The target is a bacterial acylphosphatase, a small enzyme that hydrolyses acyl phosphates. The site covers several of its strands, the start of a helix and the nearby loops, including the C-terminal tail, and mixes charged side chains with aromatic ones.

Target sequence: MEIVRKHIRFTGMVQGVGFRYKSSYVARSLGITGWVRNNADDSVEMEAQGTEEQIYRLLKMLNKDSYIRIDKIETDKLPVENAERSFRIIGY

The binder is an antibody Fv, which starts as: VH: QVQLVQSGAEVKKPGASVKVSCKASGYTFTHSFIHWVRQAPGQGLEWMGYINARVGLASYHQNFKDRVTMTRDTSISTAYMELSRLRSDDTAVYYCAREKVYGPDNTIDIIWGQGTTVTVSS VL: DIVMSQSPSSLSASVGDRVTITCKSSQSLYLGEIGKNYLAWYQQKPGKSPKLLIYWASTLQSGVPDRFSGSGSGTDFTLTISSLQPEDFATYYCQQFVRKPTFGQGTKLEIK

Here is the predicted structure of the unmutated complex.
Amino acid sequence: MEIVRKHIRFTGMVQGVGFRYKSSYVARSLGITGWVRNNADDSVEMEAQGTEEQIYRLLKMLNKDSYIRIDKIETDKLPVENAERSFRIIGY
Amino acid sequence: QVQLVQSGAEVKKPGASVKVSCKASGYTFTHSFIHWVRQAPGQGLEWMGYINARVGLASYHQNFKDRVTMTRDTSISTAYMELSRLRSDDTAVYYCAREKVYGPDNTIDIIWGQGTTVTVSS
Amino acid sequence: DIVMSQSPSSLSASVGDRVTITCKSSQSLYLGEIGKNYLAWYQQKPGKSPKLLIYWASTLQSGVPDRFSGSGSGTDFTLTISSLQPEDFATYYCQQFVRKPTFGQGTKLEIK
Repeated sequence: MEIVRKHIRFTGMVQGVGFRYKSSYVARSLGITGWVRNNADDSVEMEAQGTEEQIYRLLKMLNKDSYIRIDKIETDKLPVENAERSFRIIGY
Repeated sequence: QVQLVQSGAEVKKPGASVKVSCKASGYTFTHSFIHWVRQAPGQGLEWMGYINARVGLASYHQNFKDRVTMTRDTSISTAYMELSRLRSDDTAVYYCAREKVYGPDNTIDIIWGQGTTVTVSS
Repeated sequence: DIVMSQSPSSLSASVGDRVTITCKSSQSLYLGEIGKNYLAWYQQKPGKSPKLLIYWASTLQSGVPDRFSGSGSGTDFTLTISSLQPEDFATYYCQQFVRKPTFGQGTKLEIK
């Protein structure tokens, strides 16, 4: 299974609804590394590293949540970060 | 070790634009967010926005989004903030600040540049 | 935007005094899912850039003297300087980082 890294931007009702906590919880359970943060424009920004199937499962799990409404997902591929071992909530 | 060095003071006329640079050293530039914060004379701090240094995606405060552009050049580890259609009330010290992406869990690591004075007068 | 209100706007104190500055937010800064208060305190001296003192409401930044402490939760927060030193005369800002960062209006601490 090839490891990939993606930059992902989520638009919708994604702030103040537990999105970052759930992302972190699900990502860790799937073995995905990276980070998630709230953006100033009310979107959520993420970098996720794992197999395509792992990242797909993360997105499916987030879409199933009753309090989260994702209106748009924008993804771009990034170079892999070889030393990354955790998934974190970051912000400032 | 870690340092943000900003470009020098600028004097501008109303209607002009200013572009402030922020050169980073001592860390991996692409593993950071660069914030821009300004402070008018005798006033408090006003957050303007930030840029993700890795991908170049910027997020702006609503008050500035029509006049500000934040960019970076990863080859020289430099972030830029350009403010257009300057008015006299844009006179301020403009700071860049680096938010570190990687580090120990539950820590916040912020380093500030020295500030750039921009004066807008007729 | 989340409004941050500081009290007092200014105060005069002597070296060795215990000083308390308060900060109130228009919305809770506590995120229960994360278990953190998204509140920071900054110090700024004239002509200098801001210096981070405290984050997560009560966590002292590395290199900051332990006479500085932060407390509070939700909407009400306090910065305390237990024994004021000559280098502590400055303006202090609280700042939230739940969303778009916003700062309090500042508290100017002057020598008596």

Every structure and binding outcome described here comes from a structure prediction model, and none has been measured. Numbering runs sequentially along each chain, and binder residues are marked VH or VL. Each variant is made from, and compared with, the best design so far, called the incumbent.

## CDR-H2 and CDR-L1

What happens when the starting design receives VH N52V, VH R54Y and VL I34L?

The variant is far less likely to bind, by the model. In the starting design, VH Asn52 hydrogen-bonds to target Glu45, VH Arg54 forms salt bridges with target Glu47 and Glu81, and VL Ile34 rests against target Ile89. The variant cannot be placed reliably, so its contacts are unknown. Removing polar partners from an acidic patch is a plausible cause, though no single edit can be blamed.

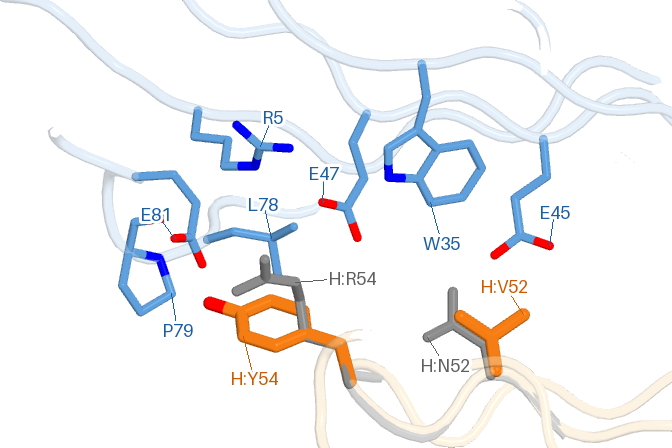
VH R54Y and N52V laid onto the earlier pose near target Glu45, Glu47 and Glu81, with old side chains gray, new ones orange and target residues blue. Only one of the repeated predictions is pictured each time, with dashes for its possible hydrogen bonds; only those that persist from model to model count as bonds in the text.

## Polar edits in VL

How do VL E33D, I34Q and F97Y fare together?

They outperform the starting design in silico, and the variant becomes the incumbent. VL Asp33 lies against target Tyr21, as the glutamate did. VL Gln34 keeps the packing on target Ile89 while adding hydrogen bonds to that residue's backbone and to target Ser24. At VL position 97, packing on target Tyr92 gives way to a hydrogen bond between the backbones. The added polar contacts may explain the gain, but the edits share the credit.

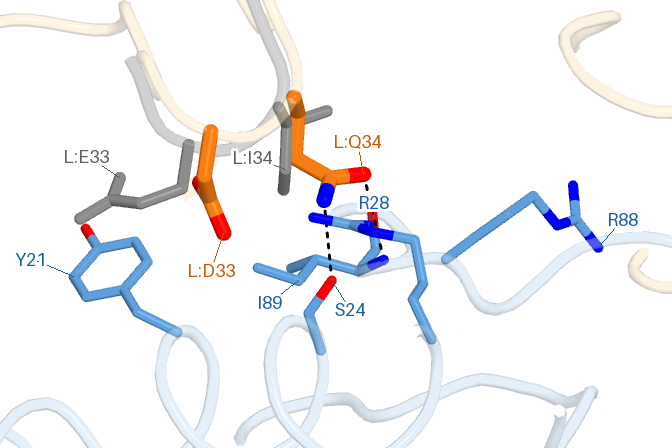
VL I34Q and E33D near target Tyr21, Ser24 and Ile89, with the old binder laid onto the new pose.

## CDR-H1, CDR-H3 and CDR-L3

What comes of combining VH F33Y and D105E with VL V98F?

The combination is predicted to be damaging and is dropped. VH Tyr33 retains the ring's packing and adds a hydrogen bond to target Glu45. However, VH Glu105 gives up the aspartate's hydrogen bond to target Ser86 and only grazes target Arg88, while VL Phe98 loses the backbone hydrogen bond that valine made to target Arg20. VL Leu31 also comes away from target Tyr21 and Ile89, so the losses seem to outweigh the new bond.

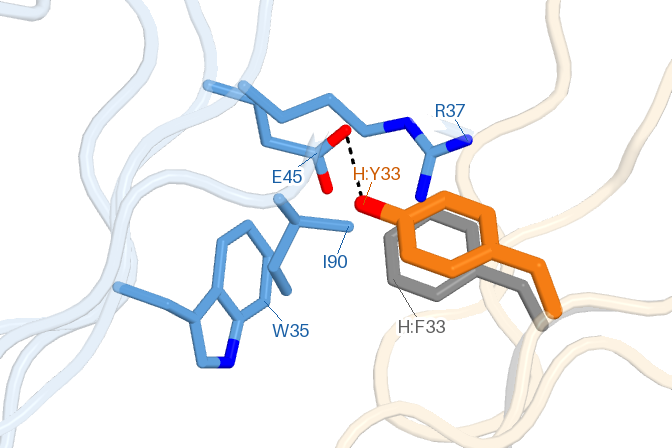
VH F33Y beside target Trp35, Arg37 and Glu45.

## Smaller side chains in VH

What is the effect of VH Y50E, L57V and E99D?

This variant underperforms the incumbent by a wide margin in silico. VH Tyr50 had packed against target Arg37 and hydrogen-bonded to target Asn39. Its replacement forms a salt bridge with that arginine, but the shortened VH Asp99 loses its own bridge to it. VH Val57 also drops the leucine's contacts with target Arg9 and Glu45. Reach appears to matter, even when an edit preserves charge or hydrophobicity.

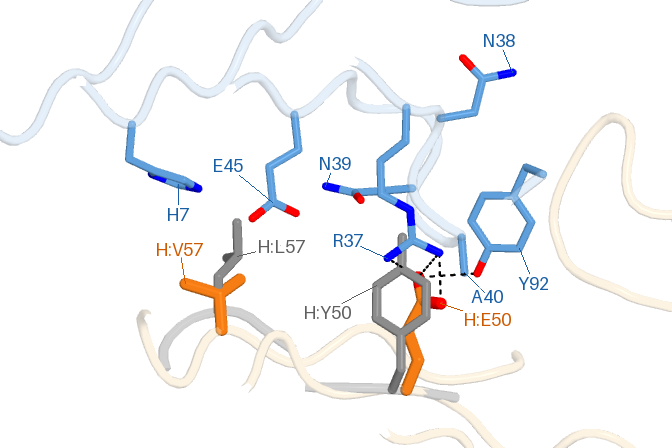
VH Y50E and L57V with target Arg37, Asn39, Glu45 and Tyr92.

## Aliphatic edits in both chains

How does the design respond to VH L57V with VL Q34L and Y38L?

By the model, it becomes much less likely to bind, so the incumbent stays. VL Leu34 still touches target Ile89, but lacks the amide that bonded to its backbone and to target Ser24. VL Leu38 loses the tyrosine's hydrogen bond to the same backbone and its packing on target Gly91. VH Val57 again has no stable contact. The target's tail probably needs polar partners, though the VH edit may also contribute.

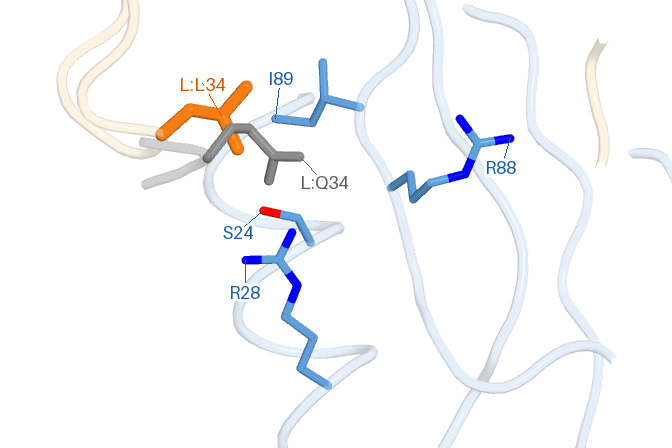
VL Q34L near target Ser24, Arg88 and Ile89.

## CDR-H1, CDR-H3 and CDR-L1

What if VH F33Y and D105E are paired with VL L31D?

This set is predicted to be strongly advantageous, and all three edits enter the incumbent. VL Asp31 trades the leucine's packing on target Tyr21 and Ile89 for a salt bridge with target Arg20. VH Tyr33 hydrogen-bonds to target Glu45, VH Glu105 lies along target Arg88, and VH Tyr50 gains hydrogen bonds to target Arg37 and the backbone of target Ala40.

The same VH edits lost ground alongside VL V98F, so the VL choice separates the two outcomes. Pairing a charge with target Arg20 is an attractive explanation, although keeping VL Val98 may matter too.

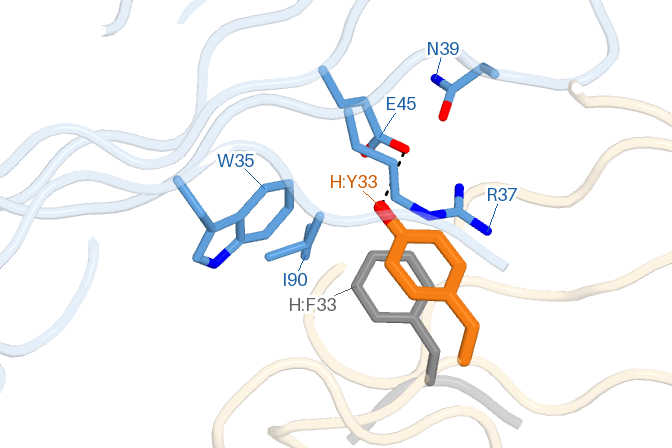
VH F33Y among target Trp35, Arg37, Asn39 and Glu45.

## Hydrophobic edits in three loops

Where do VH Y33M, VH G103W and VL K100I leave the design?

It underperforms badly in silico, and none of the edits is kept. VH Met33 still covers target Trp35 and Arg37, but has no hydroxyl for target Glu45. VH Trp103 loses the glycine's backbone hydrogen bond to target Arg88, perhaps because its bulk reshapes the loop. VL Ile100 touches target Ala40 as lysine did, so the visible losses lie in VH.

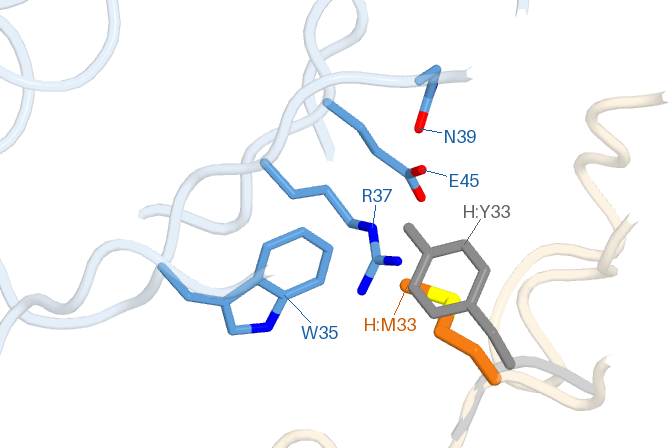
VH Y33M next to target Trp35, Arg37 and Glu45.

## CDR-H1, CDR-H2 and CDR-L3

What follows from VH H35Y, VH L57V and VL R99F?

Together they are predicted to be severely damaging. In the incumbent, VH His35 contacts target Tyr92, VH Leu57 contacts target Glu45, and VL Arg99 forms a salt bridge with target Asp42. The model finds no dependable arrangement for the variant. Losing the charge pair and crowding the terminal tyrosine are possible reasons, as is shortening the leucine.

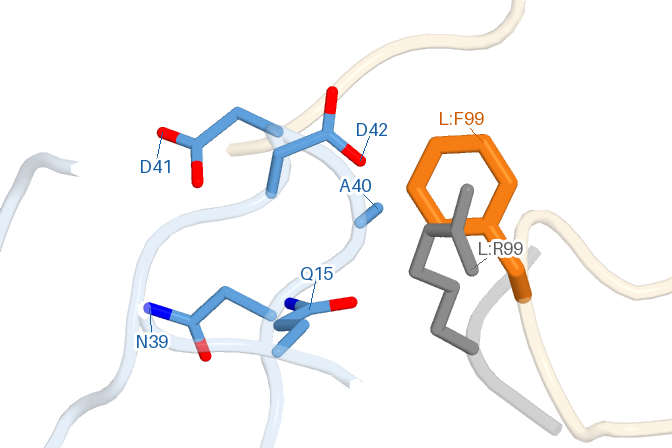
VL R99F laid onto the earlier pose near target Asn39, Ala40 and Asp42.

## An aspartate in CDR-H3

Does VH N106D alone make a difference?

The edit is predicted to be tolerated, with no real gain, and is not carried forward. The asparagine has no lasting target contact, and the aspartate merely brushes target Arg88. An opposite charge nearby seems to offer little unless it settles into a salt bridge.

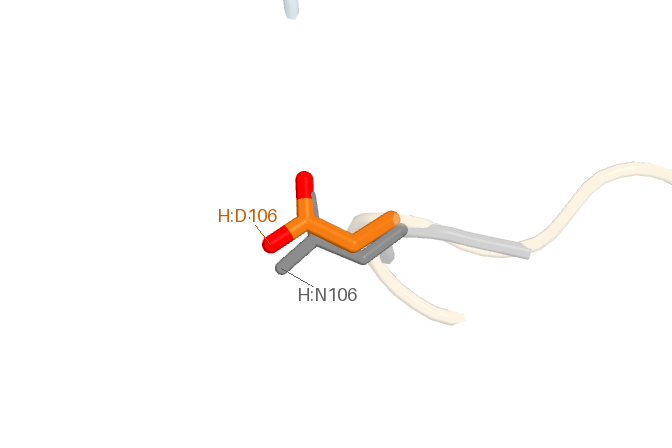
VH N106D, with no target residue close enough to be drawn.

## CDR-H1 and CDR-H2

How does a variant with VH Y33H, R54F and S59M compare?

It is far less likely to bind than the incumbent, by the model, which cannot position it with confidence. The edits remove the VH Tyr33 hydroxyl that bonds to target Glu45 and the VH Arg54 charge that pairs with target Glu47 and Glu81. VH Ser59 had only skimmed target Ala40 and Asp41. Both variants with an aromatic ring at VH position 54 fare poorly, suggesting that the acidic patch prefers arginine, although each carries other edits.

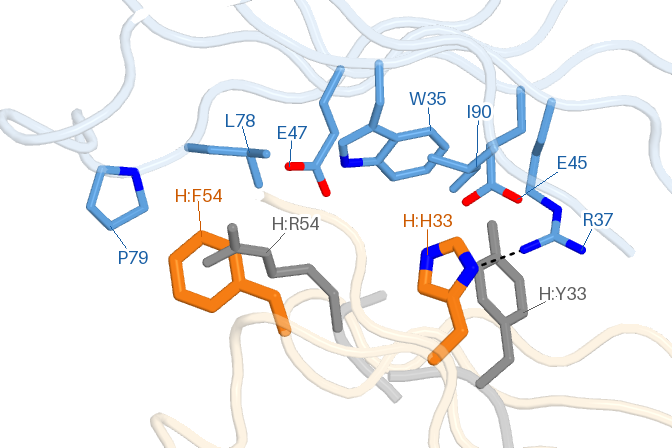
VH R54F and Y33H with target Trp35, Arg37, Glu45, Glu47 and Leu78.

## A lysine in CDR-H3

What does VH K100A do by itself?

It makes the design more likely to bind, by the model, and joins the incumbent. Neither the lysine nor the alanine holds a steady contact with the target, so the contacts do not explain the gain. An indirect effect on loop shape or charge is possible.

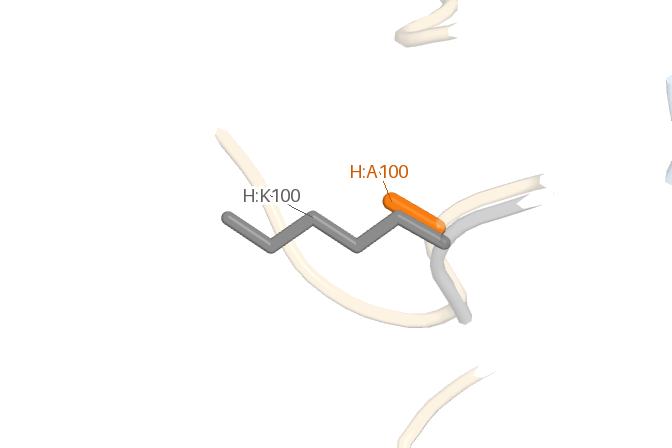
VH K100A, with no target residue within drawing range.

## A glycine in CDR-H3

What happens when VH G103A adds a methyl group?

The variant performs about as well as the incumbent in silico, and glycine stays. Alanine preserves the backbone hydrogen bond to target Arg88, though VL Gln34 loses its bond to the backbone of target Ile89. Glycine therefore seems dispensable here, and any trouble with the earlier tryptophan more probably reflects its size.

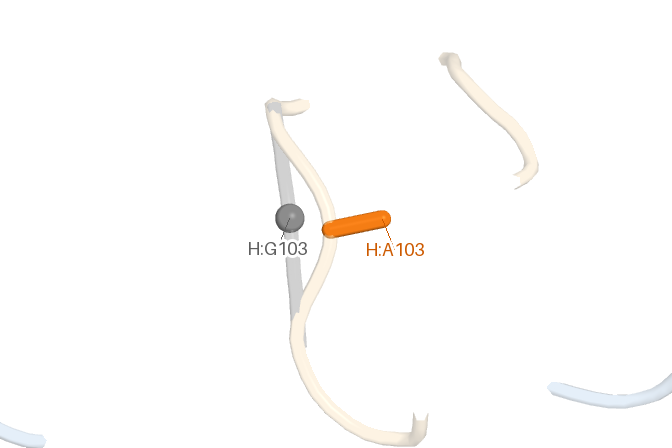
VH G103A, with no target residue near enough to appear.

## A hydroxyl in CDR-L3

Does it matter if VL Y97F restores the starting residue?

By the model, this variant is about equally likely to bind, so the incumbent keeps its tyrosine. Either ring packs against target Tyr92. The hydroxyl appears to add little, which hints that the earlier gain involving VL F97Y owed more to the accompanying CDR-L1 edits.

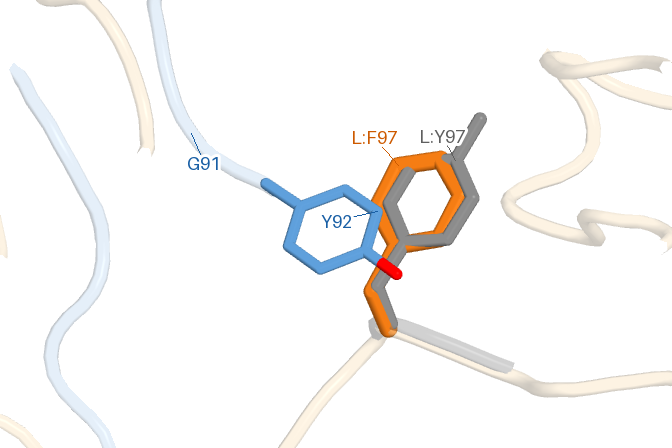
VL Y97F beside target Gly91 and Tyr92.

## A serine in CDR-H2

How does VH S59T fare?

It is predicted to be tolerated without improving the design, and is left out. Threonine packs against target Ala40 and Asp41, which serine hardly reaches, while VL Gln34 loses its bond to the backbone of target Ile89. A little more contact with this target loop brings no evident net benefit.

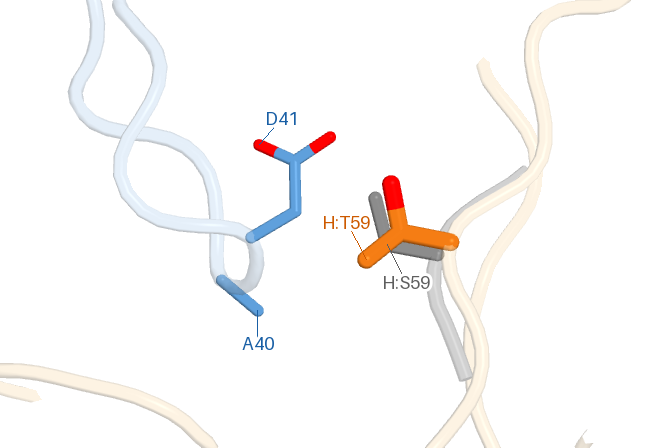
VH S59T next to target Ala40 and Asp41.

## Tryptophans and a glutamine

What results from VH I110W with VL D33W and Y97Q?

The variant underperforms in silico and is set aside. In the incumbent, VL Asp33 forms a salt bridge with target Arg20 and hydrogen-bonds to the backbone of target Phe19, Arg20 and Tyr21. A carboxylate suits such a helix start, where backbone amides lack partners, whereas tryptophan offers only packing there.

VL Gln97 still contacts target Tyr92, but VH Trp110 loses the isoleucine's contact with it, and VH Glu99 lets go of it too. Disruption at either the helix or the tail could account for the decline.

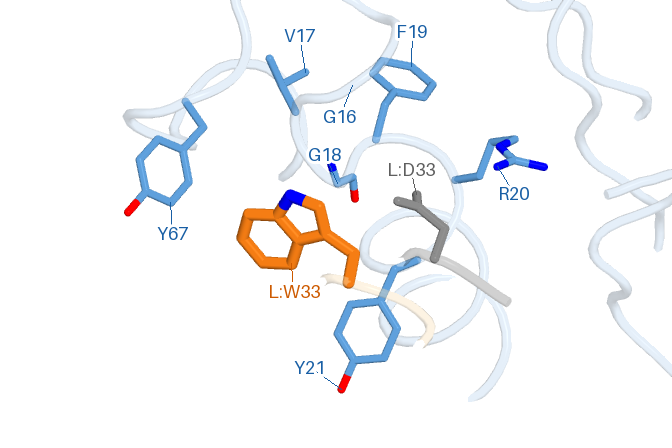
VL D33W near target Val17, Gly18, Phe19, Arg20 and Tyr21.

## The resulting design

Which design comes out best?

It is the incumbent carrying VH F33Y, K100A and D105E with VL L31D, E33D, I34Q and F97Y, and it far outperforms the starting design in silico.

Its sequence is: VH: QVQLVQSGAEVKKPGASVKVSCKASGYTFTHSYIHWVRQAPGQGLEWMGYINARVGLASYHQNFKDRVTMTRDTSISTAYMELSRLRSDDTAVYYCAREAVYGPENTIDIIWGQGTTVTVSS VL: DIVMSQSPSSLSASVGDRVTITCKSSQSLYDGDQGKNYLAWYQQKPGKSPKLLIYWASTLQSGVPDRFSGSGSGTDFTLTISSLQPEDFATYYCQQYVRKPTFGQGTKLEIK

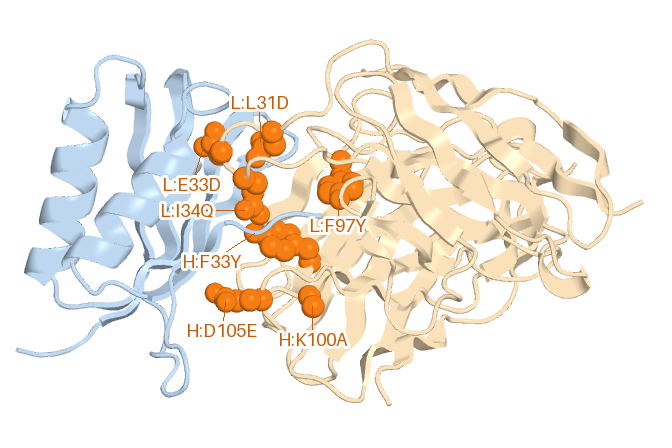
The whole final complex, with the target pale blue, the binder pale orange and side chains that differ from the start shown as orange spheres.

So what does this target want from a binder?

On the strands, the predictions favor matched charges and polar aromatic rings. VH Arg54 pairs with target Glu47 and the nearby loop's Glu81, and VH Glu99 pairs with target Arg37. VH Tyr33 and Tyr50 pack around that arginine, while VH Tyr33 and Asn52 hydrogen-bond to target Glu45. VL Arg99 supplies a positive charge for target Asp42.

At the helix start, they favor short acidic side chains at VL positions 31 and 33, facing target Arg20. Along the tail, they favor a polar partner such as VL Gln34, a small residue at VH position 103, and packing around target Tyr92 from VH Ile110 and either phenylalanine or tyrosine at VL position 97. Alanine is preferred to lysine at VH position 100, despite making no steady contact.

The predictions discourage swapping charged or hydrogen-bonding partners for hydrophobic residues, shortening VH Leu57 or Glu99, and putting tryptophan at VH position 103 or 110. Most of these preferences come from combined edits, so the overall pattern is better supported than the role of any one residue.